# Design review: a minibinder for RNA polymerase subunit sigma-24

The binder covers a largely helical surface near the N-terminus of RNA polymerase subunit sigma-24 from Cytophagia. Hydrophobic side chains run along one target helix, bordered by charged residues, the N-terminal tail and a loop from later in the chain. All structures and binding outcomes here are computed predictions, not measurements.

Target sequence: MKRSSDQIFDELLVLRCQDKDQTAVGLLWKRWQPKVLSWSYGFLKDQDQAYEIAQESWVSIIKCIHKLKDPALFRFWAYKIVQRRAADWIKQQQRERNSVHQFEVENISPSEAEPQGQMELMLAAIHDLPQQHQQVLRLFYLEKTPIKIIAQILDKPEGTVKSSLYHAREQLKKKLKYESYE

Starting binder: SIRKKAREALVKLIGGEMSAEEFEEEAKRLKEEAKSASKEEREALARIVKRGAEYAKFSPEGKEKGKKFIKALQ

A model of the two together, with the target as the first chain:
Amino acid sequence: MKRSSDQIFDELLVLRCQDKDQTAVGLLWKRWQPKVLSWSYGFLKDQDQAYEIAQESWVSIIKCIHKLKDPALFRFWAYKIVQRRAADWIKQQQRERNSVHQFEVENISPSEAEPQGQMELMLAAIHDLPQQHQQVLRLFYLEKTPIKIIAQILDKPEGTVKSSLYHAREQLKKKLKYESYE
Amino acid sequence: SIRKKAREALVKLIGGEMSAEEFEEEAKRLKEEAKSASKEEREALARIVKRGAEYAKFSPEGKEKGKKFIKALQ
């Protein structure tokens, strides 16, 4: 059995949201907000900003849900929306930093805290990879997405996805080895 | 629209108002109606019908979850 009842229920919620059913919107939010927030935090490592990006992502999700042709892809489609919002915010921060780089005051970064455990080290190392590599690693390992579906999400051949996963794994291994204590 | 009729049939199946056999018959009727519909409508119908067939095979516990879910949706 490859599909749970919860997955079918989520697909029905998406269909009803596409019909502008506000009860379905509320239930979709209740079921998915923890995941959307988790994704936002994974991209940003800043709790206050993660809440803001999650909120903006929901505006985009509800506004654009009628464009989602296959309700089974909602998880990955929503993930891409959150990723885009986070990336845009990061670019805006870099732009603002470059605009005032002559007057920038050295900031103390709280992100210097060591990740606890091997899992947190892996998540941090993924965050440091090029966006393309992060995307395939998160979809395959964290979201447990079949390669065929990843190919559909990324609009790439399955062979290209397999190759991207191989290269992303090698980069991740290199990062983890470099960041290992001694 | 055919997509809307398929969605309503899926709601009835999950909610327990429609048996698996009744859903299969409705799916056949909608597929005949869809022969004159757009490709997009036929693909949407196929996806909904597939999910209904998968749902019909769930355990009694899964089906009870479905009834509670539909009640919350209403």
């Amino acid at each position: 059995m490859k599909r749970s009842s919860d997955q079918i229920f989520d697909e029905l919620l998406v269909l009803r949201c596409q019909d502008k059913d506000q009860t379905a919107v509320g239930l979709l939010w209740k079921r998915w907000q923890p995941k959307v927030l988790s994704w936002s935090y994974g991209f940003l490592k800043d709790q206050d900003q993660a809440y803001e990006i999650a909120q903006e992502s929901w505006v985009s999700i509800i506004k654009c849900i009628h464009k989602l042709k296959d309700p089974a892809l909602f998880r990955f489609w929503a993930y891409k929306i959150v990723q885009r919002r986070a990336a845009d915010w990061i670019k805006q921060q870099q732009r603002e930093r470059n605009s005032v780089h002559q007057f920038e005051v050295e900031n103390i970064s709280p992100s210097e805290a060591e990740p606890q455990g091997q899992m947190e080290l892996m998540l941090a190392a993924i965050h440091d990879l090029p966006q393309q590599h992060q995307q395939v690693l998160r979809l395959f390992y964290l979201e447990k997405t079949p390669i065929k579906i990843i190919a559909q999400i990324l609009d790439k051949p399955e062979g290209t996805v397999k190759s991207s996963l191989y290269h992303a794994r090698e980069q991740l291994k290199k990062k983890l080895k470099y960041e290992s204590y001694e | 629209s055919i997509r809307k009729k398929a969605r309503e049939a899926l709601v009835k199946l999950i909610g327990g108002e429609m048996s698996a056999e009744e859903f299969e018959e409705e799916a056949k009727r909608l597929k005949e109606e869809a022969k004159s519909a757009s490709k997009e409508e036929r693909e949407a119908l196929a996806r909904i019908v597939k999910r209904g067939a998968e749902y019909a095979k769930f355990s009694p516990e899964g089906k009870e979850k479905g009834k509670k879910f539909i009640k919350a949706l209403q």

The binder's first, third and fourth helices surround target Ile8, Phe9, Leu12, Leu13 and Leu15, while salt bridges reach target Arg3, Asp6, Glu11 and Asp19. Every mutation is in the binder and is made on the running best, initially the starting design.

## The third and fourth helices

The first mutant changes arginine 51 to tyrosine and leucine 73 to proline. Binder Arg51, on the third helix, lies against target Arg3 and Ile8 and pairs with Glu11; Leu73, on the fourth, touches target Arg16 and Ala24. One would expect this mutant to bind far more weakly than the running best. It cannot be placed reliably on the target. Proline may disturb the helix end, but neither mutation is tested alone.

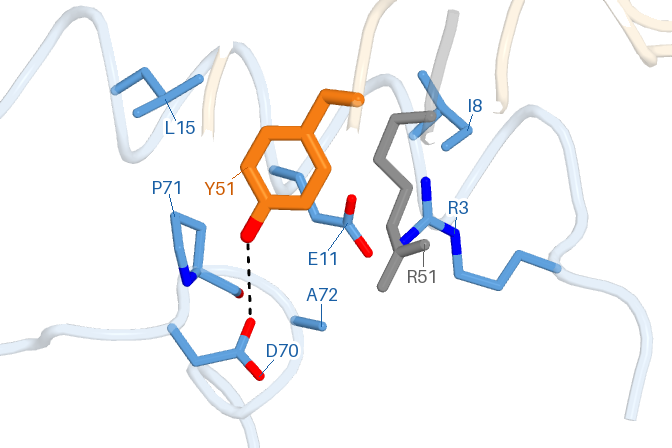
Arginine 51 to tyrosine near target Arg3, Ile8 and Glu11, with the old side chain gray, the new one orange and target residues blue. These views use one predicted model apiece and draw its polar contacts as dashes; the text goes by what most predictions agree on, which may be fewer bonds.

Glutamate 54 to lysine reverses a third-helix charge that pairs with target Arg3. This mutant is predicted to bind less strongly. Its position on the target is uncertain, but lysine plausibly replaces an attraction with repulsion, with both target Arg3 and binder Arg51 nearby.

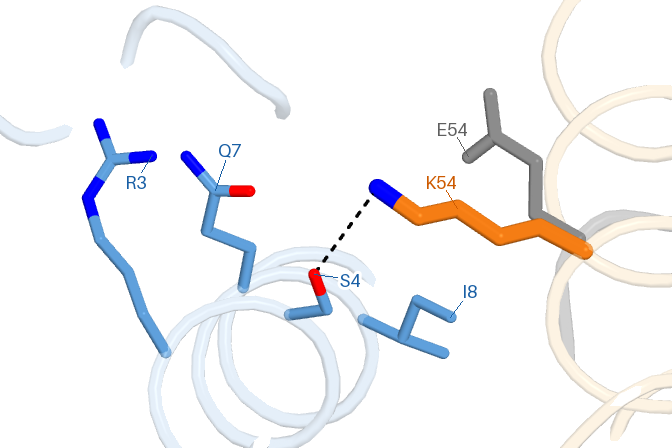
Glutamate 54 to lysine near target Arg3, Gln7 and Ile8.

Binder Ile70, on the fourth helix, only grazes target Leu12. Isoleucine 70 to methionine: predicted binding deteriorates versus the running best. No dependable arrangement emerges, and so marginal a contact does not explain the loss.

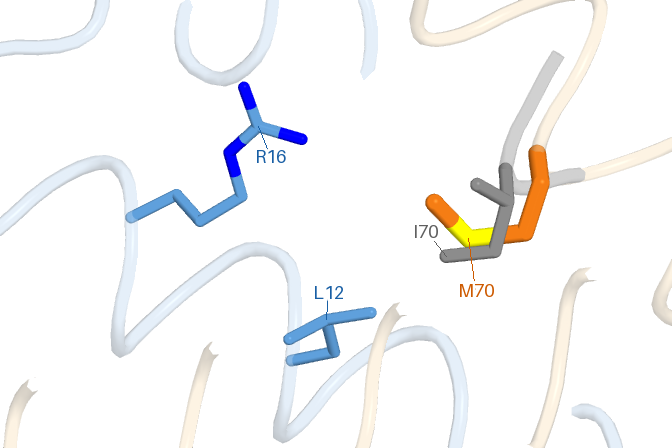
Isoleucine 70 to methionine near target Leu12 and Arg16.

## The binder loop and the helices around the hydrophobic strip

Phenylalanine 58 to methionine alters a loop residue resting on target Ser4, Ser5 and Ile8. Once it is introduced, the modelled interaction strengthens, and the mutant becomes the running best. Methionine touches the same residues, so a flexible chain may simply fit there more easily than a ring.

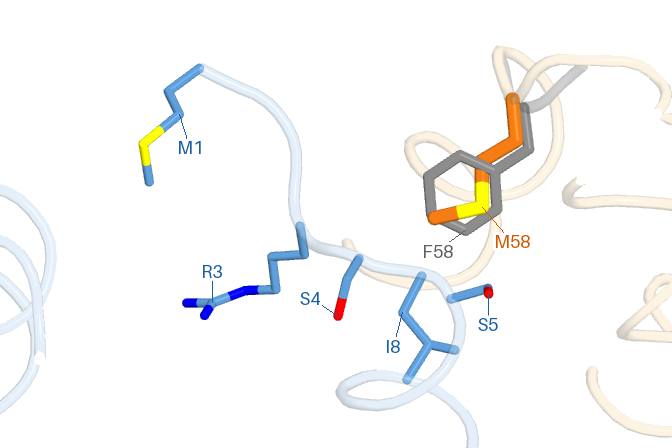
Phenylalanine 58 to methionine near target Ser4, Ser5 and Ile8.

Arginine 7 to histidine comes with arginine 51 to histidine. Binder Arg7, on the first helix, touches target Leu15 and pairs with Asp19, while Arg51 pairs with target Glu11. One would expect much weaker binding than from the running best. The complex has no trustworthy model; both salt bridges are presumably lost, with little gained in return.

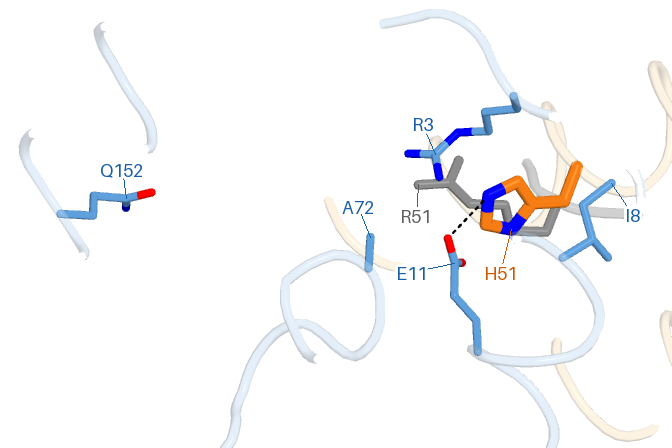
Arginine 51 to histidine near target Arg3, Ile8 and Glu11.

Arginine 51 to isoleucine changes the same partner of target Glu11, alongside glycine 62 to histidine, where the fourth helix brushes target Ser5 and Phe9. The mutant is predicted to bind more strongly, and both mutations carry forward. Ile51 sits against target Ile8 and Glu11 without putting a positive charge beside target Arg3, and His62 hydrogen-bonds to target Ser5. Binder Leu10 also gains contact with target Leu12. Either mutation could be responsible, but the salt bridge from position 51 appears dispensable.

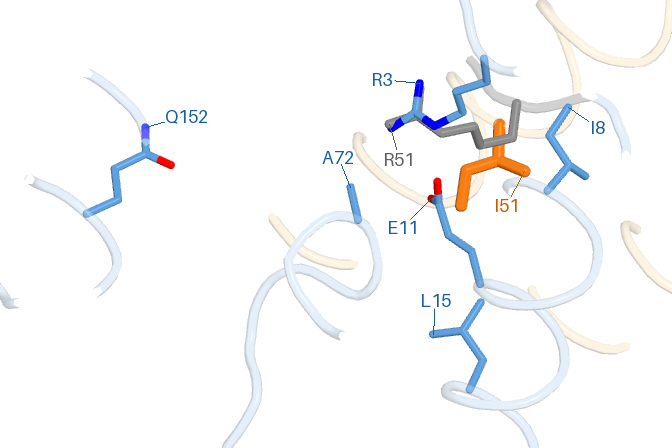
Arginine 51 to isoleucine near target Arg3, Ile8 and Glu11.

Tyrosine 55 to valine and phenylalanine 69 to isoleucine replace two rings, the former against target Ile8 and Phe9, the latter against target Phe9 and Leu13. Predicted binding deteriorates sharply versus the running best. No reliable placement results. The smaller side chains may leave target Phe9 poorly covered, though their effects cannot be separated.

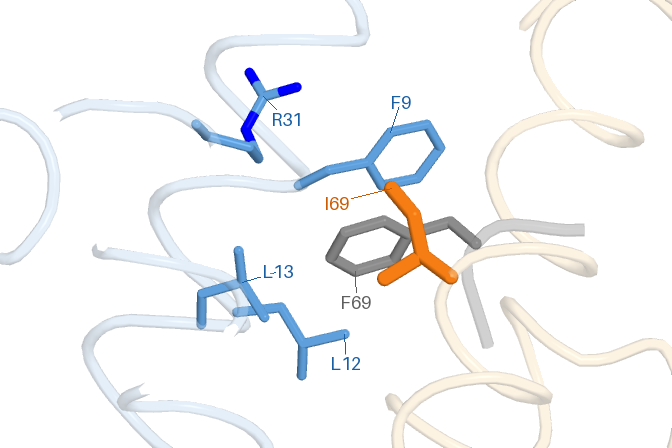
Phenylalanine 69 to isoleucine near target Phe9, Leu12 and Leu13.

Arginine 7 to valine and glutamate 54 to arginine change the salt-bridge partners of target Asp19 and Arg3, respectively. Once they are introduced, the computed interaction strengthens greatly, and both join the running best. Val7 nestles against target Leu15 and Arg16, while the binder's own Arg3 takes over target Asp19 and hydrogen-bonds to target Gln18 and the Leu15 backbone. Arg54 lies along target Ile8 and pairs with Glu11. Unlike the earlier lysine, it arrives after binder Arg51 has gone, which may leave that glutamate available. Neither mutation can take sole credit.

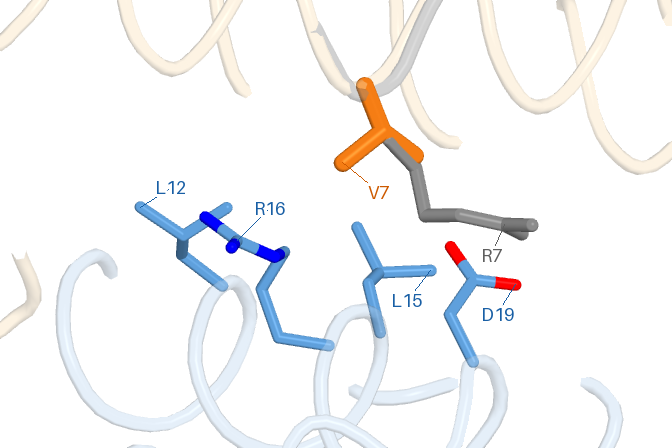
Arginine 7 to valine near target Leu15, Arg16 and Asp19.

## Around target Ser5, Ile8 and Phe9

Methionine 58 to asparagine revisits the loop over target Ser4, Ser5 and Ile8. One would expect this mutant to bind about as tightly as the running best, which keeps Met58. Asn58 only skims target Ser4, and binder Tyr55 loses target Phe9. The earlier gain may therefore owe more to removing phenylalanine than to methionine's own contacts.

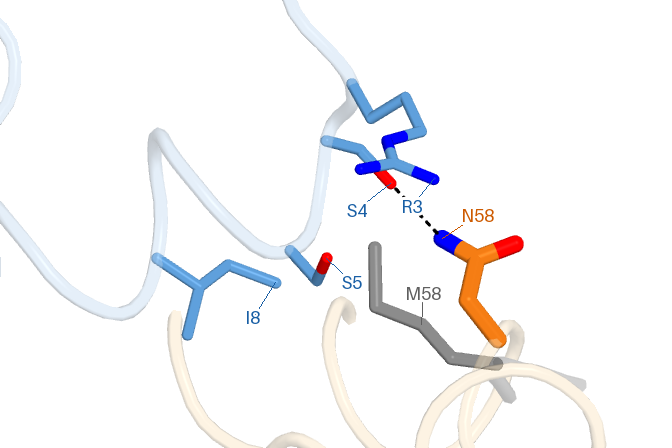
Methionine 58 to asparagine near target Ser4, Ser5 and Ile8.

Glycine 66 to phenylalanine adds a ring where the fourth helix just reaches target Phe9. The mutant is expected to bind far less strongly. Phe66 meets target Ser5, Ile8 and Phe9, but binder Val11, Ile14 and Tyr55 lose target Leu12, Phe9 and Ile8, respectively. The ring seems to wedge the surfaces apart.

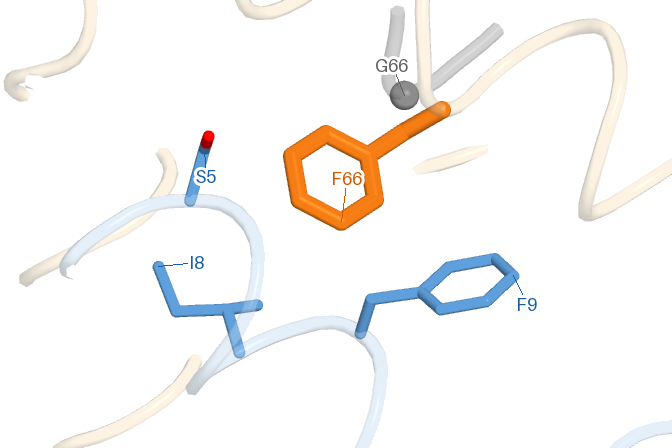
Glycine 66 to phenylalanine near target Ser5, Ile8 and Phe9.

Binder His62 now rests on target Ser5 without its hydrogen bond. Histidine 62 to tyrosine: predicted binding holds about steady, and histidine stays. Tyr62 hydrogen-bonds to the target Ser5 backbone and reaches Phe9, but binder Ile14 and Tyr55 lose that ring, and Ile51 loses target Ile8. Gains and losses plausibly cancel.

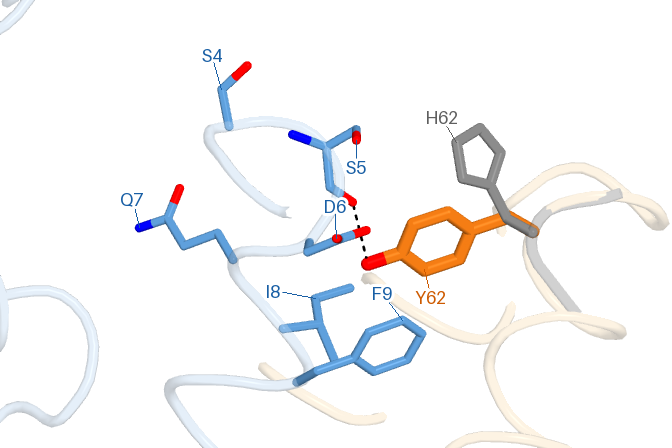
Histidine 62 to tyrosine near target Ser5 and Phe9.

Isoleucine 51 to lysine is combined with methionine 58 to phenylalanine. Ile51 touches target Ile8 and Glu11, and Met58 touches target Ser4, Ser5 and Ile8. Once both are introduced, the modelled interaction weakens. Lys51 pairs with target Glu11 while binder Arg54 loses that bridge, suggesting competition for one partner. Phe58 keeps the loop contacts but was already less favorable than methionine, so either mutation may contribute.

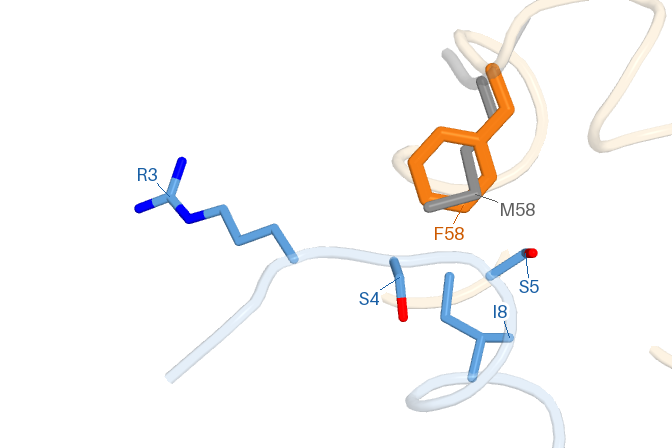
Methionine 58 to phenylalanine near target Ser4, Ser5 and Ile8.

## The first helix and the target's Lys69–Asp70 loop

Leucine 10 to valine shortens a first-helix side chain lying on target Leu12. One would expect roughly unchanged binding, and Leu10 is retained. Valine still reaches target Leu12, which may suffice despite contacts lost elsewhere.

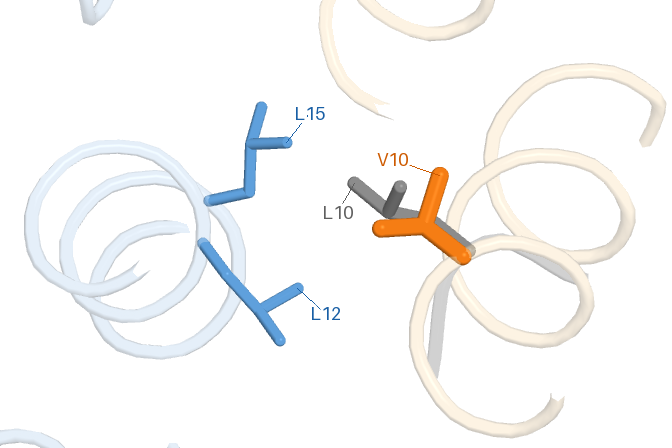
Leucine 10 to valine near target Leu12 and Leu15.

Arginine 47 to aspartate changes a third-helix residue that leans on target Lys69 and Asp70. The mutant is predicted to bind much less strongly. Asp47 makes no lasting target contact, and binder Ile51 and Leu73 lose target Ile8 and Arg16, respectively. Aspartate is likely too short to reach the loop and may be repelled by target Asp70.

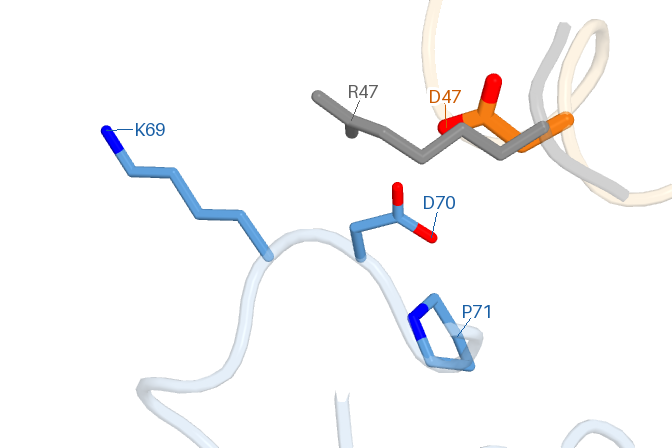
Arginine 47 to aspartate near target Lys69, Asp70 and Pro71.

Binder Arg3 bonds to target Gln18, Asp19 and the Leu15 backbone. Arginine 3 to valine: computed binding holds about steady versus the running best, which keeps arginine. Val3 has no stable target contact, but binder Lys4 picks up target Asp19, perhaps compensating.

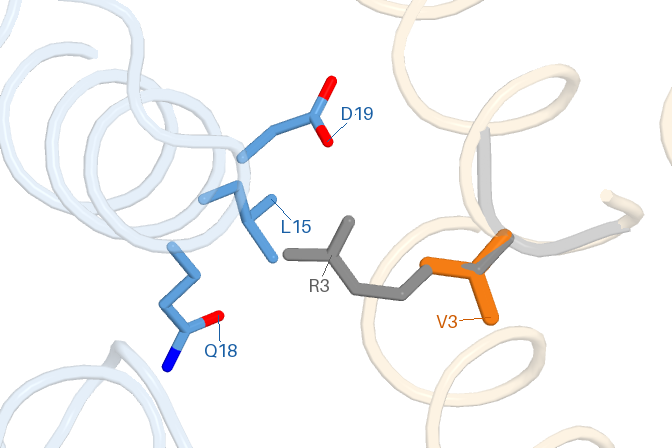
Arginine 3 to valine near target Leu15, Gln18 and Asp19.

Valine 7 to tryptophan accompanies arginine 54 to tyrosine. Val7 touches target Leu15 and Arg16; Arg54 touches target Ile8 and pairs with Glu11. With both mutations in place, the predicted interaction weakens greatly. Trp7 spreads across target Leu12, Leu15 and Arg16 and hydrogen-bonds to Asp19, but binder Arg3 loses its hydrogen bonds. Tyr54 meets only target Arg3. Crowding at position 7, the missing salt bridge, or both could account for the decline.

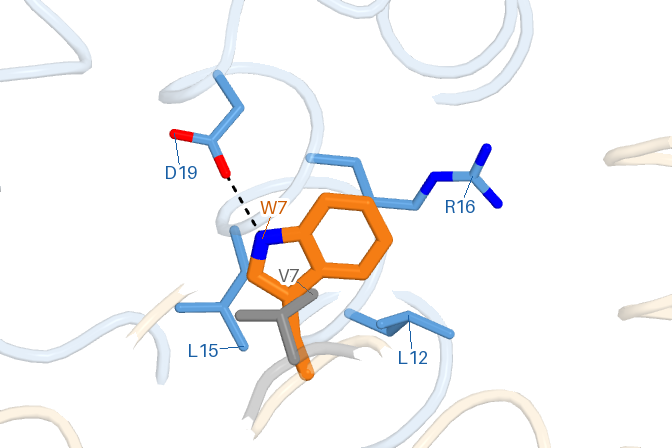
Valine 7 to tryptophan near target Leu12, Leu15, Arg16 and Asp19.

## The whole interface

The best design overall carries arginine 7 to valine, arginine 51 to isoleucine, glutamate 54 to arginine, phenylalanine 58 to methionine and glycine 62 to histidine. It is predicted to bind far better than the start, with a confidently modelled interface.

Final binder: SIRKKAVEALVKLIGGEMSAEEFEEEAKRLKEEAKSASKEEREALARIVKIGARYAKMSPEHKEKGKKFIKALQ

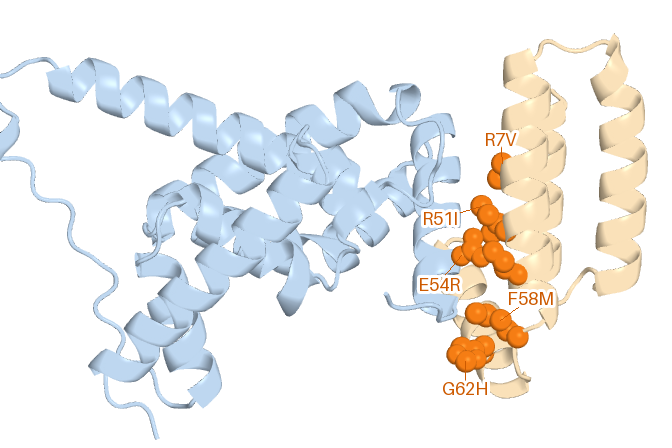
The final complex, with the target pale blue, the binder pale orange and side chains that differ from the start as orange spheres.

The predictions favor close hydrophobic cover of the target helix. Binder Tyr55 and Phe69, best left aromatic, join Ile14 around target Phe9. Aliphatic side chains at binder positions 7, 10, 11 and 48 cover target Leu12 and Leu15, and Leu73 extends the contact toward target Ala24. At the edges, the favored combination is a nonpolar Ile51, Arg54 paired with target Glu11, a long Arg47 against the target loop, and apparently a basic residue near target Asp19. Binder position 58 accepts methionine or asparagine, position 62 histidine or tyrosine, and position 10 leucine or valine.

The predictions disfavor phenylalanine at binder position 58 or 66, aspartate at 47 and methionine at 70. Paired mutations also caution against rings at 7, 51 and 54, proline at 73, and a second positive charge competing for target Glu11. A larger side chain can gain contacts while its neighbors lose theirs, so each mutation is best judged across the whole modelled interface.